Q: The target is the acyl-coenzyme A thioesterase THEM4 from Frankiaceae: MTVEDPIELPWHVLADYRCFGCSPHNPHGIQLRFTHRGDGLRTVFRLGRAYESYPGVVHGGLLGVIADEIMGNLIVLRTGQIPFTTGMRMRYVLPVTVGGRYECVARVRDGDGQLIHTEAEIREEDGPLVATATASYRTVSLDAARARISLDAPEIARLRQALSATGPAAETPTRSALPEESHVRVD

The starting binder is a nanobody, numbered sequentially along its chain: QVQLVESGGGLVQAGGSLRLSCAASGSISLFSAIGWYRQAPGKQRELVAVIRPYGNPEYADSVEGRSTISSDNAKNTVYLQLSSLKPEDTAVYYCNANAIFRTKSNPQNNYWGQGTQVTVSS

Computed backbone of the complex, before any changes:
Amino acid sequence: MTVEDPIELPWHVLADYRCFGCSPHNPHGIQLRFTHRGDGLRTVFRLGRAYESYPGVVHGGLLGVIADEIMGNLIVLRTGQIPFTTGMRMRYVLPVTVGGRYECVARVRDGDGQLIHTEAEIREEDGPLVATATASYRTVSLDAARARISLDAPEIARLRQALSATGPAAETPTRSALPEESHVRVD
Amino acid sequence: QVQLVESGGGLVQAGGSLRLSCAASGSISLFSAIGWYRQAPGKQRELVAVIRPYGNPEYADSVEGRSTISSDNAKNTVYLQLSSLKPEDTAVYYCNANAIFRTKSNPQNNYWGQGTQVTVSS
């Protein structure tokens, strides 16, 4: 499954990254790679017999994994925030066959900075619609996400840098050093 | 390849207002951040304001309360409205945009315009 010139995901700065959906280092995973499609994302996939449900049919739950992964990474790339899925709905139109080639395309439908709605479509490559997904995500900063994900301080520092879009416009405007609410001597 | 073109600079009296425009050659919805910087002669370039697609606008302390950043996605243009201008606002104002869809063959994720001069006289 080759994607020409794939997008550099922020997660790749983590040496022990094992995401089932997109880590290139998880031998049991799908190893998705993404390109942009307009302001959204595209991935192509072909799944072998290890992913079978009924003979010759890919397990439908894996389409949910693929859709959640592409939609979540789209949010990471567009916002620099960490999304947590709050709901997802799949609609299945046609079965996905073992060894067949498919594409998934995702876009942001709307959002308000903390709650973001997305949609995805899965199609046979050059063929008909196979499934659709809609989802909602609550986003938090990397610092807030630390309470829920297992990363050490060096990993957080690397990921923070990768989640920044780099360059000056991507930075929050500089504020004066914050006075602490306790009695520190700052102006 | 994205190009950013600023306009709307010029000479203005202290207390006056200006609206700067940044027109992008591509869709501004593809950027993770787009905003404005300024650089006075002999000084470091400083952030003025930034807008993000799913966040509130953010402003430097020096212009908060007297500036407004906004976008028109249909025209691929971002605006900076400055009011109550002071002589210390005199600078070249630059548009900057960051894209997060970078690849090995297209690693650039940071784009600058050529700048527009704002001069505030007393």

Where does it sit?

A: Its CDR3 covers target D5 to E8, H36, L41 and the helical L77 and R78. CDR1 meets target D39 and R78, and CDR2 lies near V108 and G113. Framework Y37 and parts of CDR3 reach the target's A165 to A169 stretch. All structures and binding changes here are computed, with no measurement to confirm them.

Q: In CDR1, the backbone of S29 hydrogen-bonds to target R78. In CDR3, T103 hydrogen-bonds to target D5 and packs against D5, P6 and I7. Would S29N with T103Y help or hurt?

A: Hurt, by prediction, and no reliable pose emerges. Tyrosine may be too bulky for threonine's place, but either mutation could be responsible.

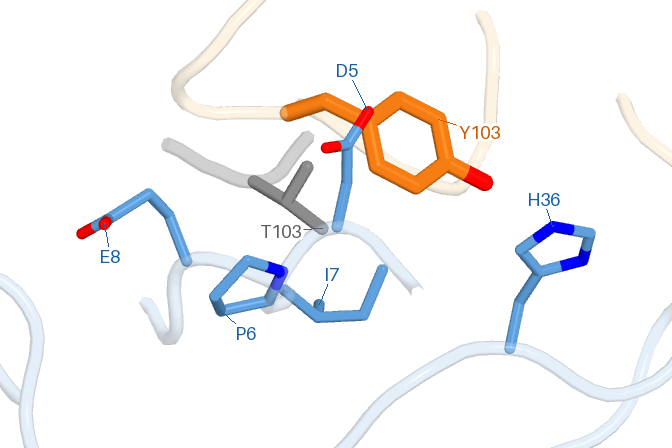
T103Y beside target D5, P6 and I7, with the old side chain gray, the new one orange and target residues blue. These views use one predicted model apiece and draw its polar contacts as dashes; the discussion ignores those that don't recur across predictions.

Q: L30 rests on target D39, while F101 nestles among target I7, H36, D39, L41 and L77. True or false: L30S with F101Y changes binding very little.

A: False; predicted binding deteriorates sharply, with no dependable pose. Both mutations make nonpolar side chains more polar, which may spoil their packing.

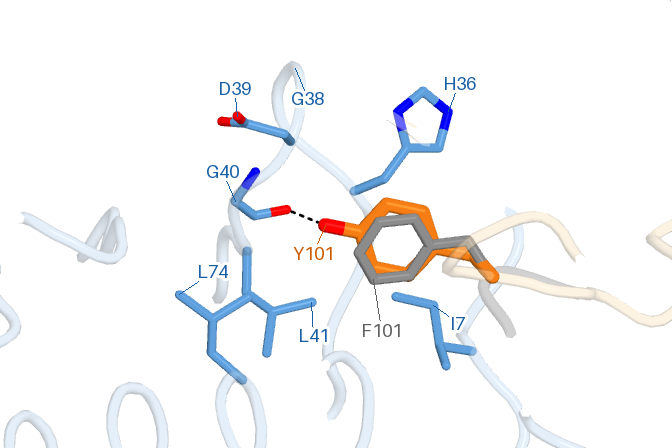
F101Y among target I7, H36, D39 and L41.

Q: R102 in CDR3 pairs backbone to backbone with target E8. If the starting design acquires R102N, which way does binding move?

A: Steeply downward, most likely, and the pose becomes uncertain. Asparagine could make the same backbone bond, so that contact doesn't explain it. Losing positive charge near the acidic E8 might.

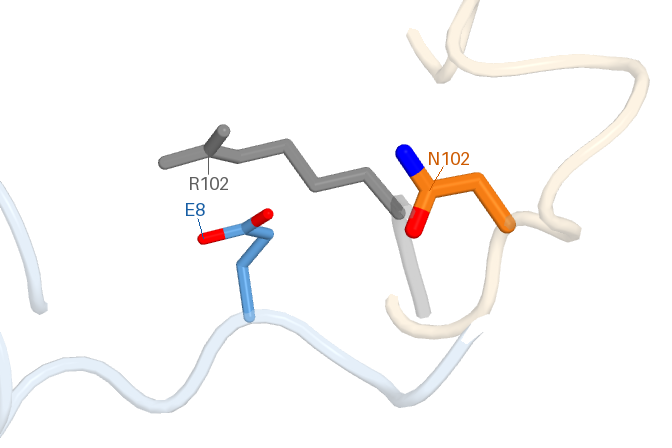
R102N near target E8, with the variant laid onto the earlier pose.

Q: N109 in CDR3 hydrogen-bonds to the backbone of target A165. Would you expect N109L to help engagement?

A: No, predicted engagement seems unaffected. The pose shifts and leucine leans on A165, suggesting the hydrogen bond is dispensable. The starting design remains the current lead.

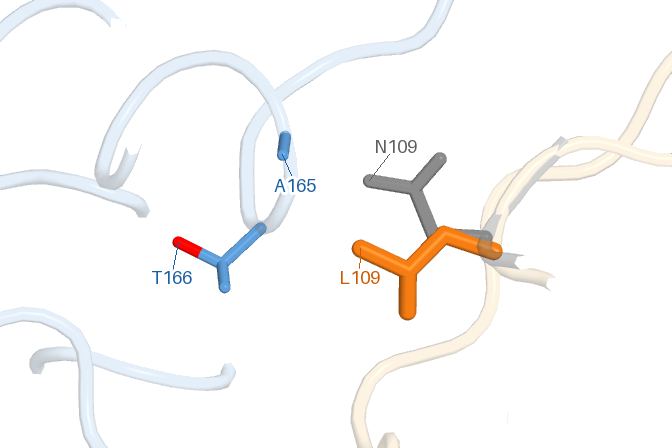
N109L near target A165 and T166, with the old binder laid onto the new pose.

Q: G55 in CDR2 has no steady target contact, and N98 in CDR3 hydrogen-bonds to the backbone of target T166. Does the G55L, N98R variant lose or gain affinity?

A: It gains a great deal of predicted affinity and becomes the current lead. L55 packs against target T79 and G113. R98 hydrogen-bonds to the backbone of target A165 and lies along P168 and A169, while binder F101 adds contact with target G40. Longer side chains plausibly reach unused surface, though neither mutation can be credited alone.

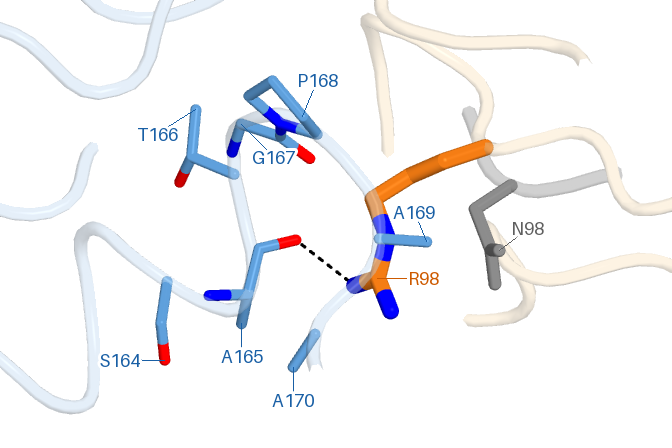
N98R beside target A165 to A169.

Q: L30 touches target D39, and I100 in CDR3 packs against target L77 and R78. Would L30K with I100A help or hurt?

A: Hurt badly, in the model. K30 hardly reaches D39 despite their opposite charges, and A100 keeps only R78. The pose shifts, with binder Y54 trading target R78 for I116 and F101 losing target G40. Lost nonpolar packing is a likely cause, at either position or both.

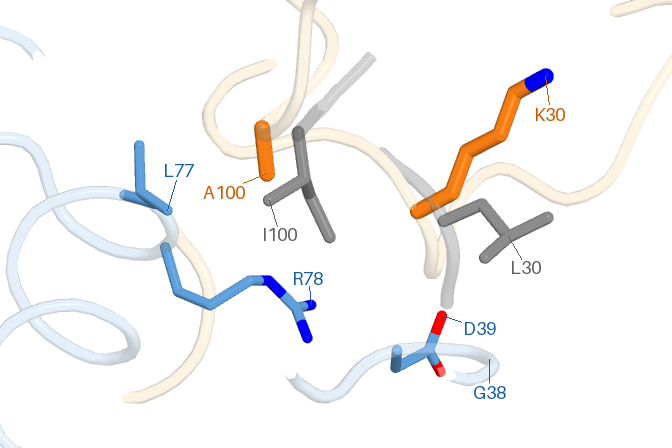
I100A and L30K near target D39, L77 and R78.

Q: Q108 in CDR3 makes no steady target contact. True or false: Q108R changes binding very little.

A: False; predicted binding improves, and this becomes the current lead. R108 has no steady contact either, although binder S32 now touches target G167. The contacts offer no clear explanation.

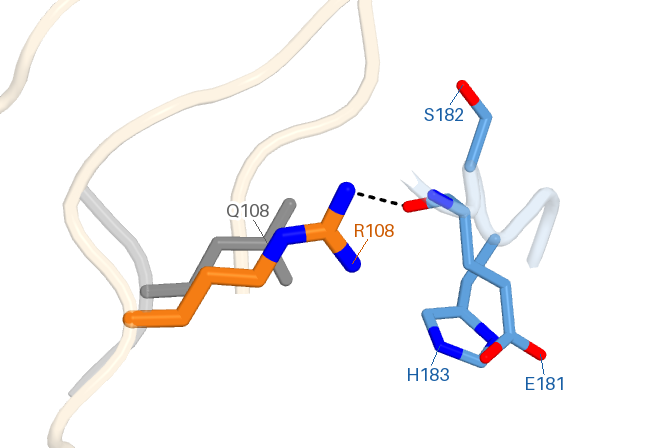
Q108R with target E181, S182 and H183.

Q: F101 now sits among target I7, H36, D39, G40, L41, L74 and L77. With F101Y alone, which way does binding move?

A: Far downward, most likely. Tyrosine hydrogen-bonds to the backbone of D39 and G40 but loses L74 and L77. The pose shifts, separating binder S32 from target G167 and binder K104 from target E8. The hydroxyl apparently pulls the ring off the leucines, and the new bonds don't compensate.

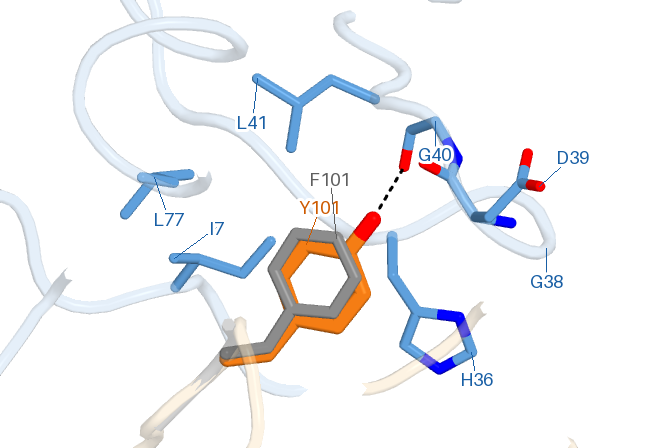
F101Y among target I7, H36, D39, G40, L41 and L77.

Q: I100 still lies against target L77 and R78. Would you expect I100L to help?

A: Yes, it is predicted to help, and it joins the current lead. Leucine keeps both contacts and adds target D39. In the shifted pose, binder S32 leaves target G167 and hydrogen-bonds to the backbone of T166. Branching farther from the backbone may let leucine fit this surface better.

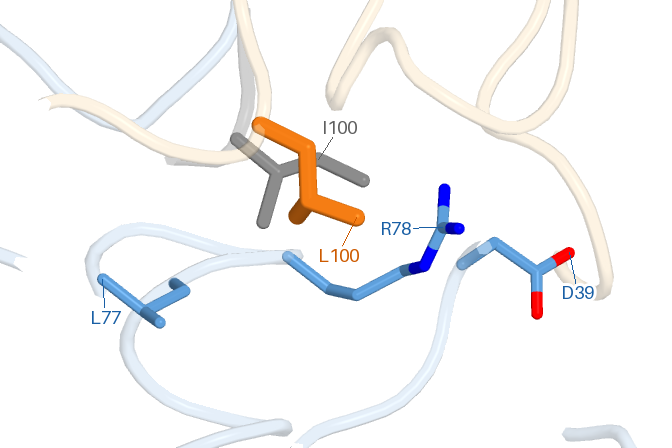
I100L beside target D39, L77 and R78.

Q: R52 in CDR2 only grazes target P168. Does R52T lose or gain affinity?

A: It loses much predicted affinity. T52 packs against target T79, and binder Y54 and L55 reach target I116 and Q81. But the shifted pose breaks hydrogen bonds from binder S29, S32 and Y37 to target D39, T166 and A169, respectively. Arginine may support the binder's orientation indirectly.

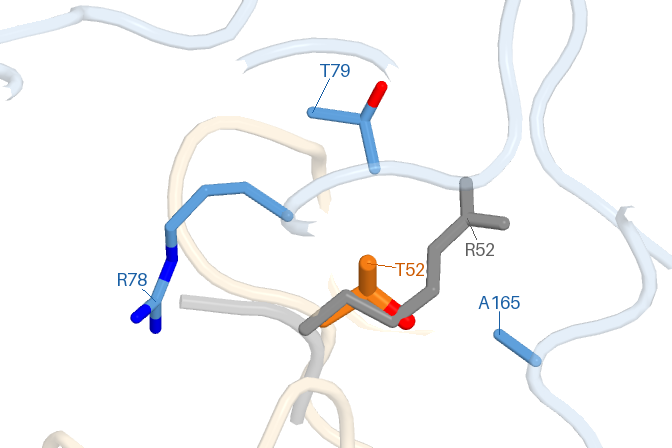
R52T near target R78, T79 and A165, with the old binder laid onto the new pose.

Q: L30 rests on target D39. Would L30V help or hurt?

A: Hurt, the prediction says. Valine still touches D39, and binder W112 gains target P173, so the contacts don't account for the loss. Leucine's longer nonpolar reach may matter.

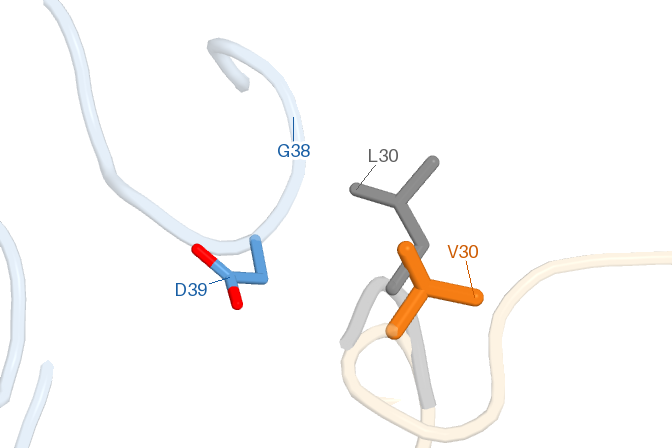
L30V beside target G38 and D39.

Q: N109 hydrogen-bonds to the backbone of target A165. True or false: N109D changes binding very little.

A: True, as computed, so the current lead stays. Aspartate touches A165 without the hydrogen bond. As with leucine, that bond appears to contribute little.

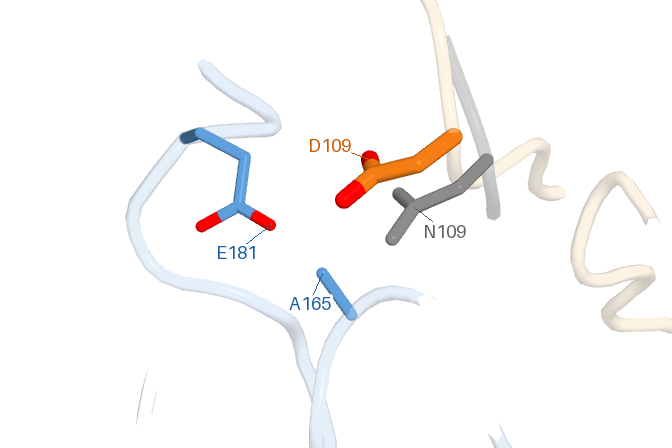
N109D with target A165 and E181.

Q: S29 now touches and hydrogen-bonds to target D39, and its backbone bonds to target R78. Where would S29P take binding?

A: Sharply downward, most likely, with no trustworthy pose. Proline lacks both the hydroxyl and a backbone NH, and it may also distort CDR1.

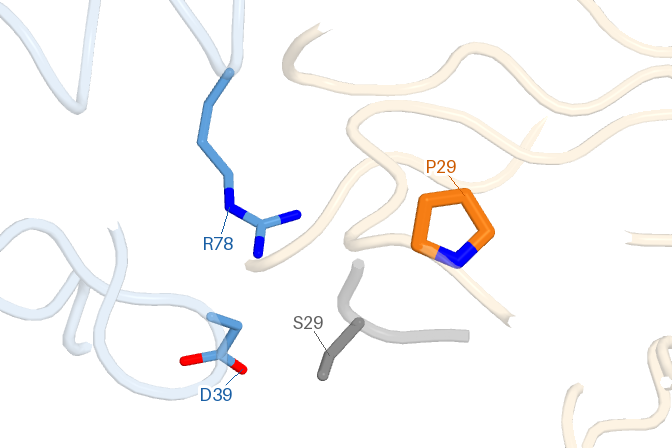
S29P near target D39 and R78, with the variant laid onto the earlier pose.

Q: Alongside S29's bonds to target D39 and R78, binder S32 packs against target R78 and T166 and hydrogen-bonds to the T166 backbone. Would you expect S29Q with S32Q to help?

A: No, it is predicted to hinder engagement. Q29 keeps only the R78 bond, while Q32 bonds to the backbone of target L77 and touches A165. The pose shifts, and binder L30 gains target G38, but Y37 loses target A169 and R98 loses its bond to target A165. One or both glutamines may be too long here.

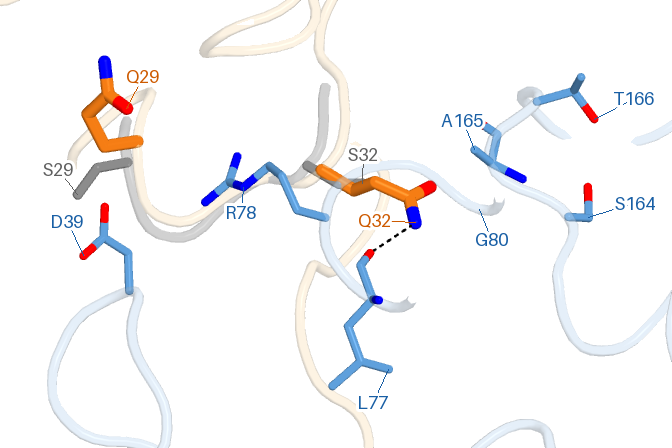
S32Q and S29Q near target D39, L77, R78, A165 and T166.

Q: Y54 in CDR2 packs against target R78, V108 and D110. Does Y54G lose or gain affinity?

A: It loses heavily, by prediction. Glycine merely brushes that surface. The shifted pose gives binder S32, P53 and L55 new contacts, but S29 loses its bonds to target D39 and R78, and L30 leaves D39. The ring probably braces CDR2, keeping CDR1 in place too.

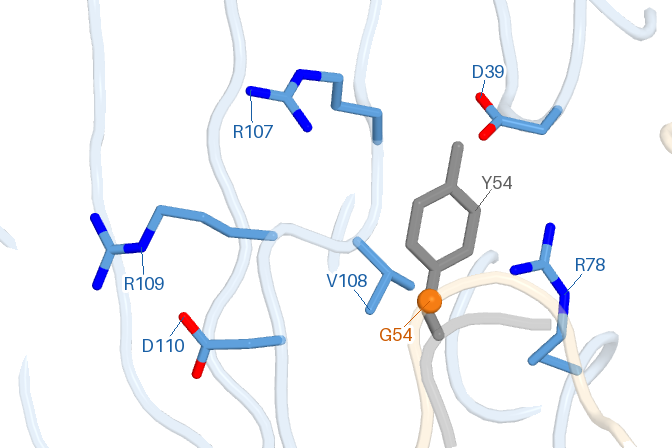
Y54G near target R78, V108 and D110.

Q: L100 lies against target D39, L77 and R78. Would L100D help or hurt?

A: Hurt severely, in the prediction, with no reliable pose. Although R78 offers a positive charge, aspartate would sit by the acidic D39 and the nonpolar L77, probably a poor exchange for leucine's packing.

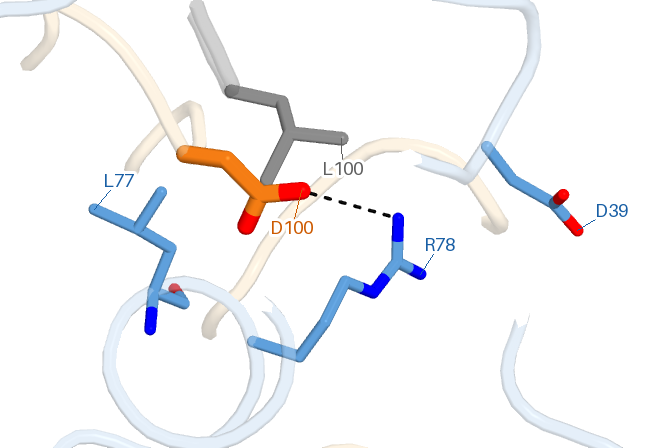
L100D beside target D39, L77 and R78.

Q: Which design comes out best overall?

A: The one carrying G55L, N98R, I100L and Q108R, with a confidently modelled interface and far better predicted binding than the start: QVQLVESGGGLVQAGGSLRLSCAASGSISLFSAIGWYRQAPGKQRELVAVIRPYLNPEYADSVEGRSTISSDNAKNTVYLQLSSLKPEDTAVYYCNARALFRTKSNPRNNYWGQGTQVTVSS

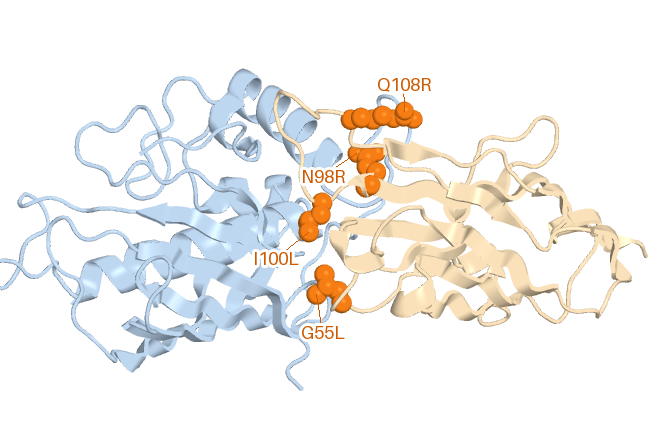
The final complex, with the target pale blue, the binder pale orange and the changed side chains as orange spheres.

Q: What does this target want from a binder?

A: The predictions favor nonpolar packing around target D39, L41, L77 and R78, supplied by phenylalanine at binder position 101 and leucines at 100 and 30. They favor tyrosine at 54 against target R78 and V108, with L55 and R98 as a pair reaching target T79 and A165 to A169. Small hydrogen-bonding residues at binder 29, 32 and 103 are worth keeping, though 32 and 103 are only changed in combination. Arginine is preferred at 52, 102 and 108 for less clear reasons, while 109 tolerates leucine or aspartate.

They disfavor a ring hydroxyl at 101, negative charge at 100, proline at 29, and shortening the side chains at 30, 52 or 54. A new hydrogen bond is not expected to pay if it costs the packing already there.